The target is S-adenosylmethionine decarboxylase proenzyme.

Target sequence: MPDNIFHKHMIIRAEVSHPLKSEKDLKKWLRNLVKTIDMNIVGGPYAKYVTKEGNRGVTGVVMIETSHISIHIWDEEDPSLVQCDVYSCANYSTAEVLNQFRVMEPTKIEYMLLDREKELSCKKSHVHTHEPGVYYKV

Starting binder sequence: MTVKELAAQGNEEGLQLILDEFVKRMLKEPVNNVEDVEVPFALFLVFNGVAFSDLGLTKKQFKEMFEKLLKRIQEAKQ

Here is the predicted structure of the unmutated complex.
């Protein structure tokens, strides 16, 4: 039987022009992401706004039946930095995860894919870097 | 019309224009499998502020769409 990627970990770094800033909005974003990748929440989402100068931004996590998703946003700079981890023992769509970032209007997205099932393996270990060269008119 | 405006039309004509533009962009990219189409398409939509759900397709229809796009791009490259 052919195997899919199991214990899949996406590591995502994004630069965004419209960061999420509220705990409520980040929780909604996390719930939407879990739903989109067909996973089940078993804890949270939990989110906190960090008020320490130099580190301001909303941080959140959700426990899913097979693992977790975390996201950290630093909103003091423009563009704002977003760091996100999506780890699951089941495969999920890379495309669906990336599309969820649209709400923050990213100007740059970088990601890596890790296969962690049998050993720490970076089958697509290269950093994938994407910026708008985006067509806005047909 | 922008990609976002075309997606908002919610009709086959708008979708086809979006796909036509995407295919043109992919002619310069290495494309060997369906993932080489799916991820760039998702990013194309992200940078245009468009959700997958804005296109009005089921998951099955998306799978069929990506398979057709893969063939179309590969044939255009010769």
């Amino acid at each position: 039987m052919p195997d899919n990627i199991f214990h899949k970990h996406m590591i995502i770094r994004a630069e965004v022009s419209h960061p999420l800033k509220s705990e409520k909005d980040l929780k909604k974003w996390l719930r939407n992401l879990v739903k989109t990748i067909d996973m089940n929440i078993v804890g949270g989402p939990y989110a906190k706004y960090v008020t320490k100068e130099g580190n301001r931004g909303v941080t959140g996590v959700v426990m899913i039946e097979t693992s977790h998703i975390s996201i950290h946003i630093w909103d003091e700079e423009d563009p704002s930095l977003v760091q996100c981890d999506v780890y699951s023992c089941a495969n999920y769509s890379t495309a669906e995860v990336l599309n969820q970032f649209r709400v923050m209007e990213p100007t740059k997205i970088e990601y890596m894919l890790l296969d962690r099932e049998k050993e720490l393996s970076c089958k697509k270990s290269h950093v994938h870097t994407h910026e708008p060269g985006v067509y806005y008119k047909v | 019309m922008t990609v976002k405006e075309l997606a908002a039309q919610g009709n086959e004509e708008g979708l086809q224009l979006i796909l036509d533009e995407f295919v043109k962009r992919m002619l310069k990219e290495p494309v060997n499998n369906v993932e080489d189409v799916e991820v760039p398409f998702a990013l194309f939509l992200v940078f245009n502020g468009v959700a997958f759900s804005d296109l009005g397709l089921t998951k099955k229809q998306f799978k069929e769409m990506f398979e057709k796009l893969l063939k179309r791009i590969q044939e255009a490259k010769q």

No measurements enter this account: every structure and outcome is a computed prediction.

If I had to sum up the predicted effect of A42L briefly, it would be much worse. A42, in the binder's third helix, had packed against the target's A95, and with leucine there was no reliable bound structure. The spot probably had too little room for a larger side chain.

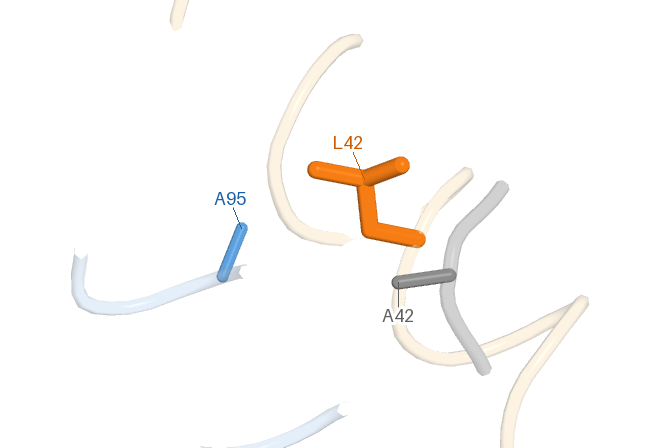
A42L beside target A95, with the old side chain gray, the new one orange and the target blue. Here and below, any dashes link polar atoms that lie close in one sampled model; only those that persist from model to model count as bonds in the text.

With L43N, the binder was predicted to bind less tightly than the parent sequence, the best design so far. The next residue along the helix traded its contact with target L98 for one with H128. A polar amide was presumably a poor substitute for leucine against a hydrophobic partner.

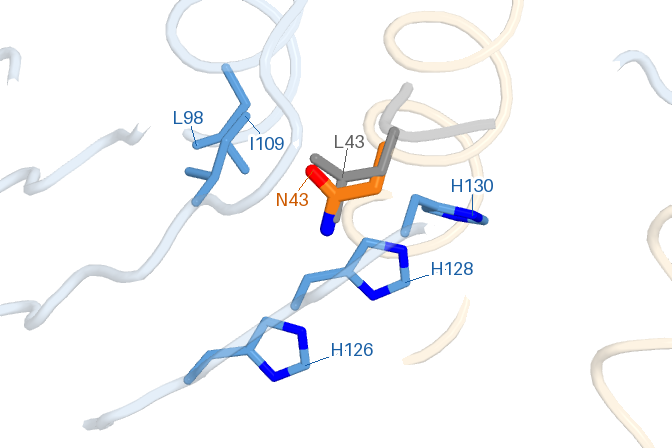
L43N among target L98, I109, H126, H128 and H130.

Modelling V50D suggested far poorer binding. In the loop after the third helix, V50 had hydrogen-bonded to target N99 through its backbone, and the mutant could not be placed with confidence. Aspartate has the same backbone groups, so its side chain may have disturbed the loop.

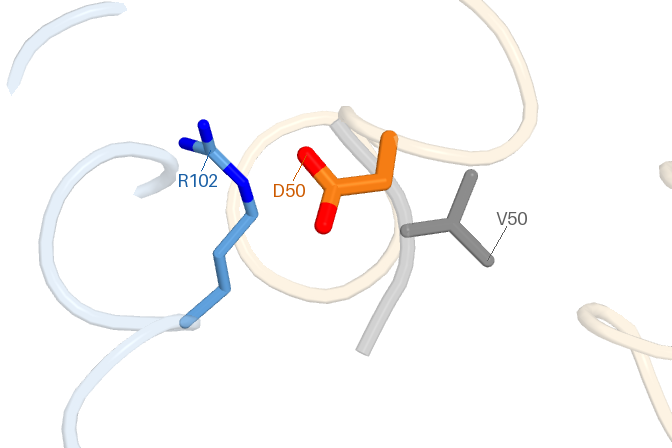
V50D laid onto the parent's pose, near target R102.

K59L yielded a binder expected to grip the target less firmly. K59, in the fourth helix, had formed a salt bridge with target D38. Uncharged leucine found no lasting partner, so the missing charge pair was the likely cost.

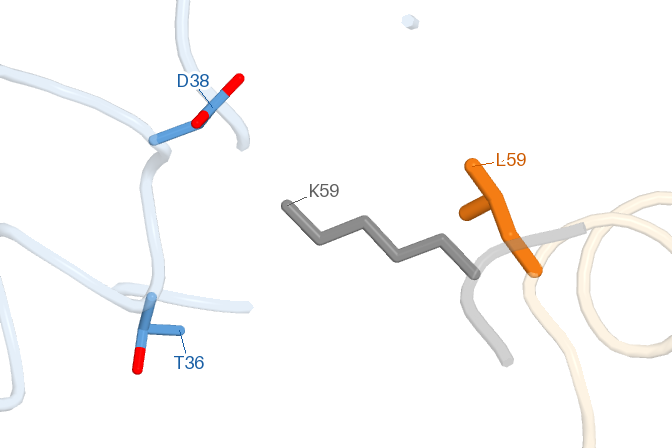
K59L near target T36 and D38.

Taken together, F47Y, V50Q and A51Q were, in prediction, much worse. F47 had rested against target P106, T107, I109 and H130, V50 had bonded to N99, and A51 had touched R102. The design had no dependable binding mode, and the blame could not be assigned to any one mutation.

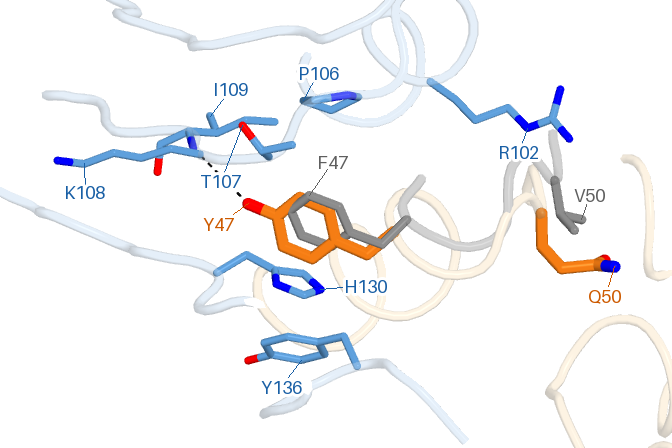
F47Y and V50Q with target R102, P106 to I109, H130 and Y136.

With L17K, P40Y and L43I, the binder appeared in the model to bind more tightly, and this design became the parent sequence. In the third helix, Y40 reached target H128, where proline had made no consistent contact. I43 kept L98 and added H128, while F47 exchanged I109 for T129. In the second helix, K17 only grazed target V138, against which leucine had packed. Replacing a helical proline with an aromatic ring plausibly helped, but this design could not separate the three effects.

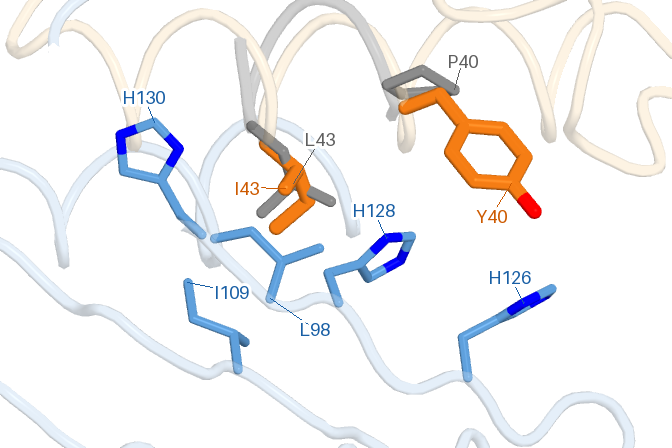
L43I and P40Y with target L98, I109, H126, H128 and H130.

Evaluating I43F pointed to poorer predicted binding. The ring retained target L98 and H128 and added I109, Y111 and H126. Elsewhere, binder Y40 gained H126, but E35 lost target P2 and F47 lost T129. The extra bulk may have shifted the helix, a reminder that more contacts need not mean a better fit.

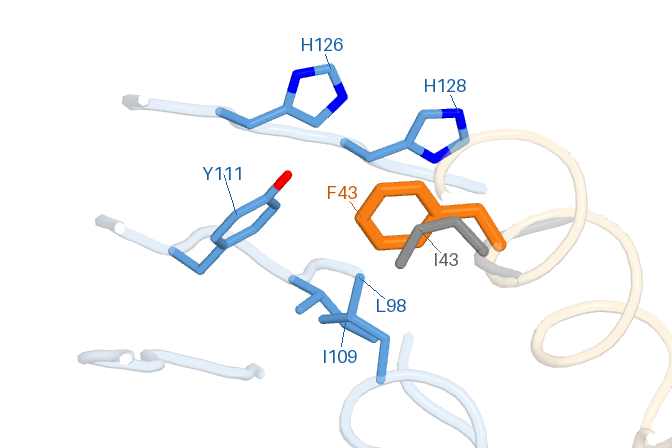
I43F among target L98, I109, Y111, H126 and H128.

F47D gave a binder predicted to hold the target more firmly, and it was carried forward. Phenylalanine had packed against target P106, H128, T129 and H130. Aspartate hydrogen-bonded to H128 and Y136 and made a backbone hydrogen bond with H130, while binder K4 gained contact with Y135. Histidine and tyrosine can both donate hydrogen bonds, which probably explained why a small acceptor suited this patch.

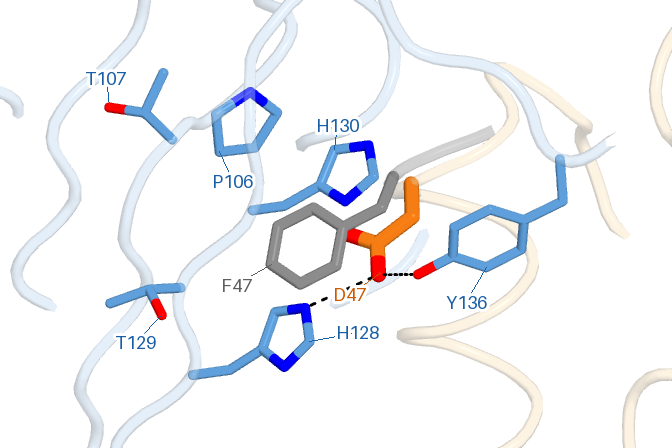
F47D with target P106, T107, H128, T129, H130 and Y136.

In a word, the prediction for V46A was worse. Valine, late in the third helix, had touched target N99, R102 and P106, whereas alanine reached only R102. The hydrogen bonds from binder D47 to Y136 and from F52 to N99 also went. New contacts from binder E38 to A95 and from A42 to N99 apparently could not replace the space-filling of valine.

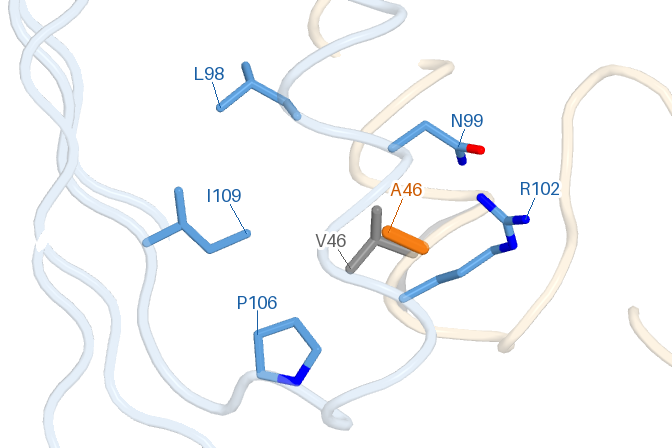
V46A with target L98, N99, R102, P106 and I109.

With V50D, now made in the updated parent sequence, the binder was again predicted to bind far less tightly. The loop's backbone bond to target N99 gave way to an uncertain placement of the whole binder. Seeing this in both backgrounds suggested a local intolerance of aspartate.

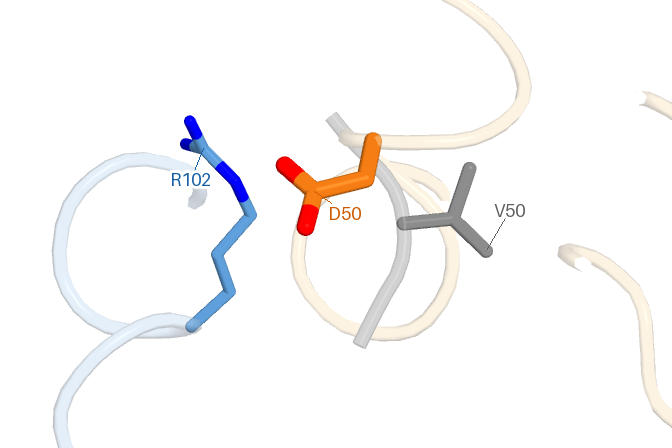
V50D laid onto the updated parent's pose, beside target R102.

Modelling I43L suggested better binding, and the restored leucine was kept in the parent sequence. Both side chains packed against target L98 and H128, so the contacts did not explain the gain. Leucine generally suits a helix better than isoleucine, which branches next to the backbone. The result also hinted that the earlier triple mutant had owed its advantage to L17K, P40Y or both.

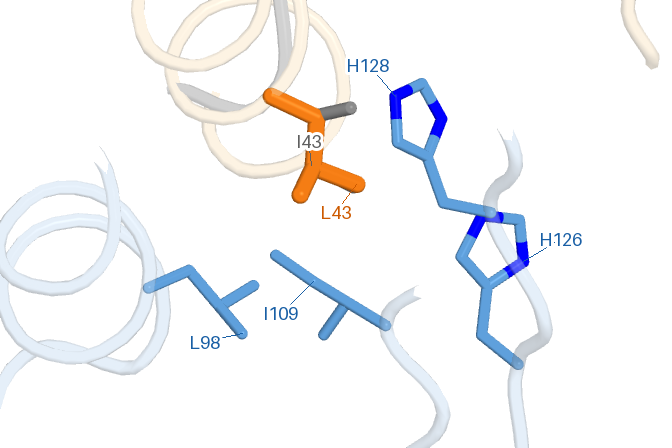
I43L with target L98, I109, H126 and H128.

K4M, Y40F and A51Y together yielded a binder expected to grip much less firmly. In the first helix, M4 lost lysine's packing on target Y135 and only brushed V134. F40 touched H126 as tyrosine had, and Y51 added Q100 to its R102 contact. Binder E21 and R25 gained contacts with V134 and P132, but E29 came near the like-charged target E131. That repulsion or the lost packing may have contributed, though no mutation was tested alone.

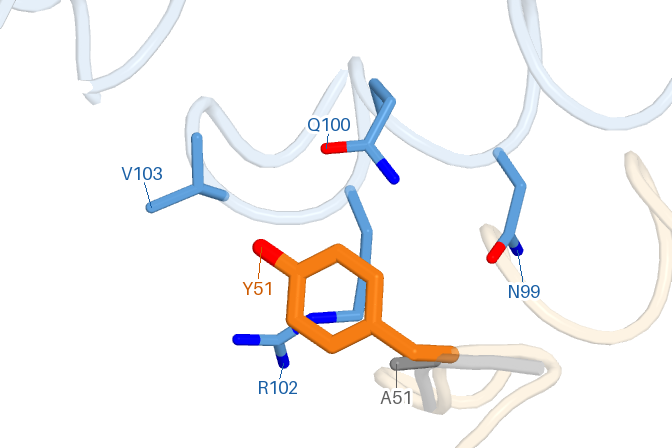
A51Y with target N99, Q100, R102 and V103.

My summary of the prediction for L6K, D36E and A42D would be much worse. Binder L6 had packed on target V138, D36 had paired with K124, and A42 had sat against A95. No credible complex emerged. Putting charges at two nonpolar contacts was a plausible cause, although lengthening the salt-bridging side chain could also have mattered.

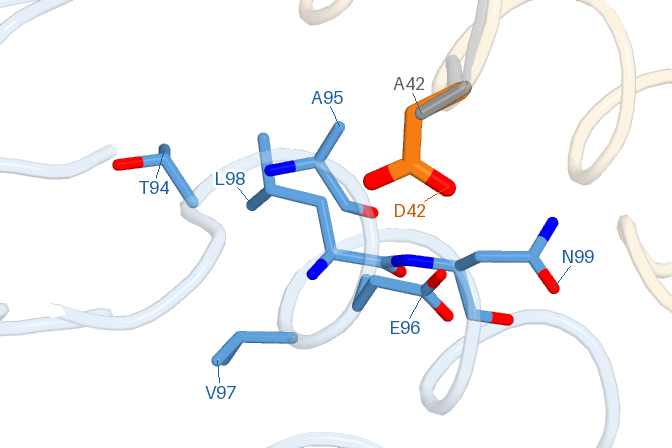
A42D laid onto the parent's pose, facing target T94 to N99.

With V3S, the binder appeared in the model to bind less tightly. V3, in the first helix, had packed on target Y136 and shared a backbone-to-backbone hydrogen bond with it. Serine held neither, and binder T2 lost Y135, although K17, E21 and R25 found new contacts along the target's tail. Valine's nonpolar surface probably helped hold that tail in position.

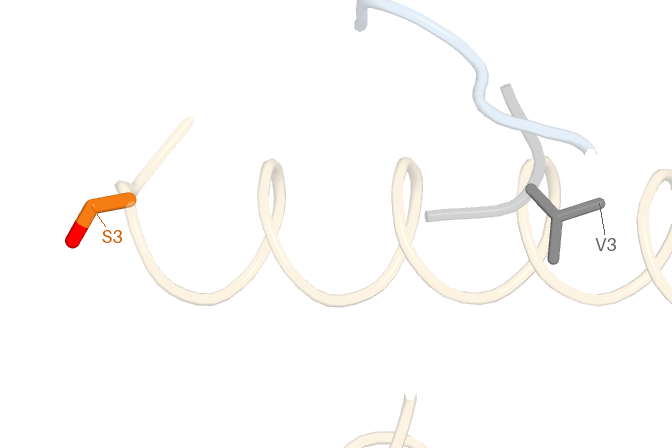
V3S with the old binder laid onto the new pose and no target residue close enough to draw.

The calculation for T2D suggested essentially unchanged binding, and the parent sequence kept threonine. At the binder's N-terminus, aspartate preserved the contact with target Y135 and added K137. It made no salt bridge with that lysine, which may be why the charge brought no clear benefit.

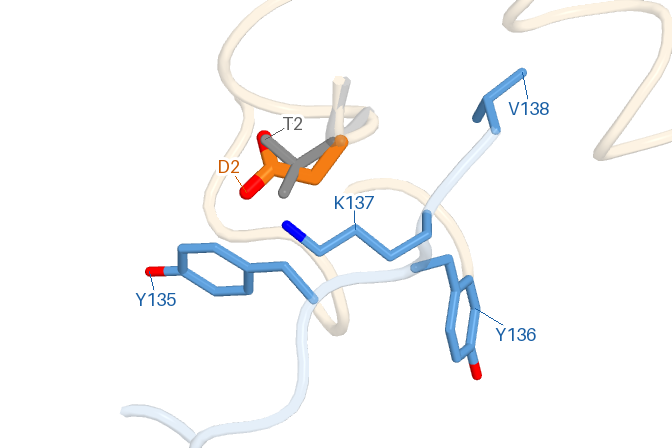
T2D beside target Y135, Y136, K137 and V138.

A42Q produced a binder predicted to grip far less firmly. Glutamine still touched target A95 and hydrogen-bonded to N99, while binder E38 gained A95 and Y40 bonded to K124. However, V46 and V50 lost their contacts with N99, and A51 lost R102. As with leucine, the larger side chain probably crowded a close approach to the target.

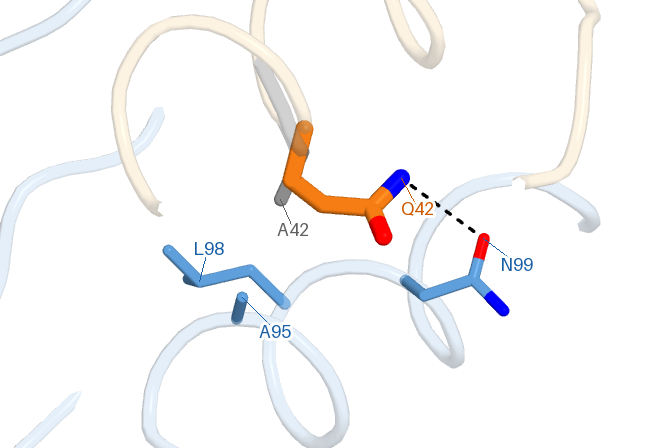
A42Q with target A95, L98 and N99.

The best design overall came from the I43L step and was predicted to bind far better than the start, with a confidently modelled interface. It differed from the starting binder by L17K, P40Y and F47D.

Final binder sequence: MTVKELAAQGNEEGLQKILDEFVKRMLKEPVNNVEDVEVYFALFLVDNGVAFSDLGLTKKQFKEMFEKLLKRIQEAKQ

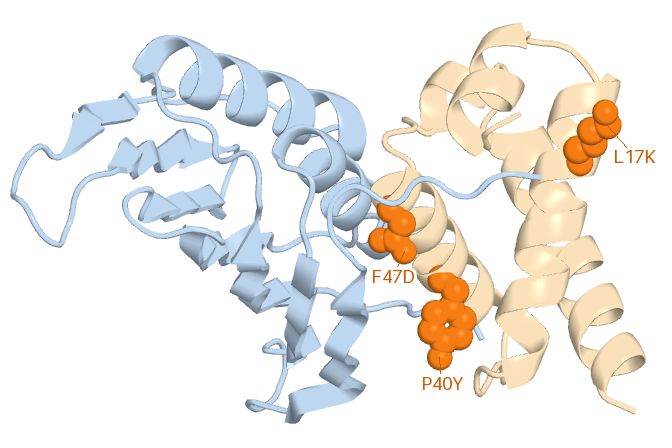
The final complex, with the target pale blue, the binder pale orange and the changed side chains as orange spheres.

The predictions favored a binder whose third helix lay close against the target. That meant a small alanine at 42 facing A95, leucine at 43 against L98 and H128, and valine at 46 against N99, R102 and P106. Beside the target's histidines, they favored aspartate at 47 as a hydrogen-bond acceptor. Tyrosine at 40 packed on H126, though its benefit was never separated from that of K17.

Around this core, the favored design kept binder V50 and F52 bonded through their backbones to target N99, a positive K59 opposite D38, and a nonpolar V3 against Y136 in the target's tail. The predictions argued against enlarging position 42, placing asparagine or phenylalanine at 43, shrinking 46, or introducing aspartate at 50. Added contacts were a poor guide when they came at the expense of existing ones.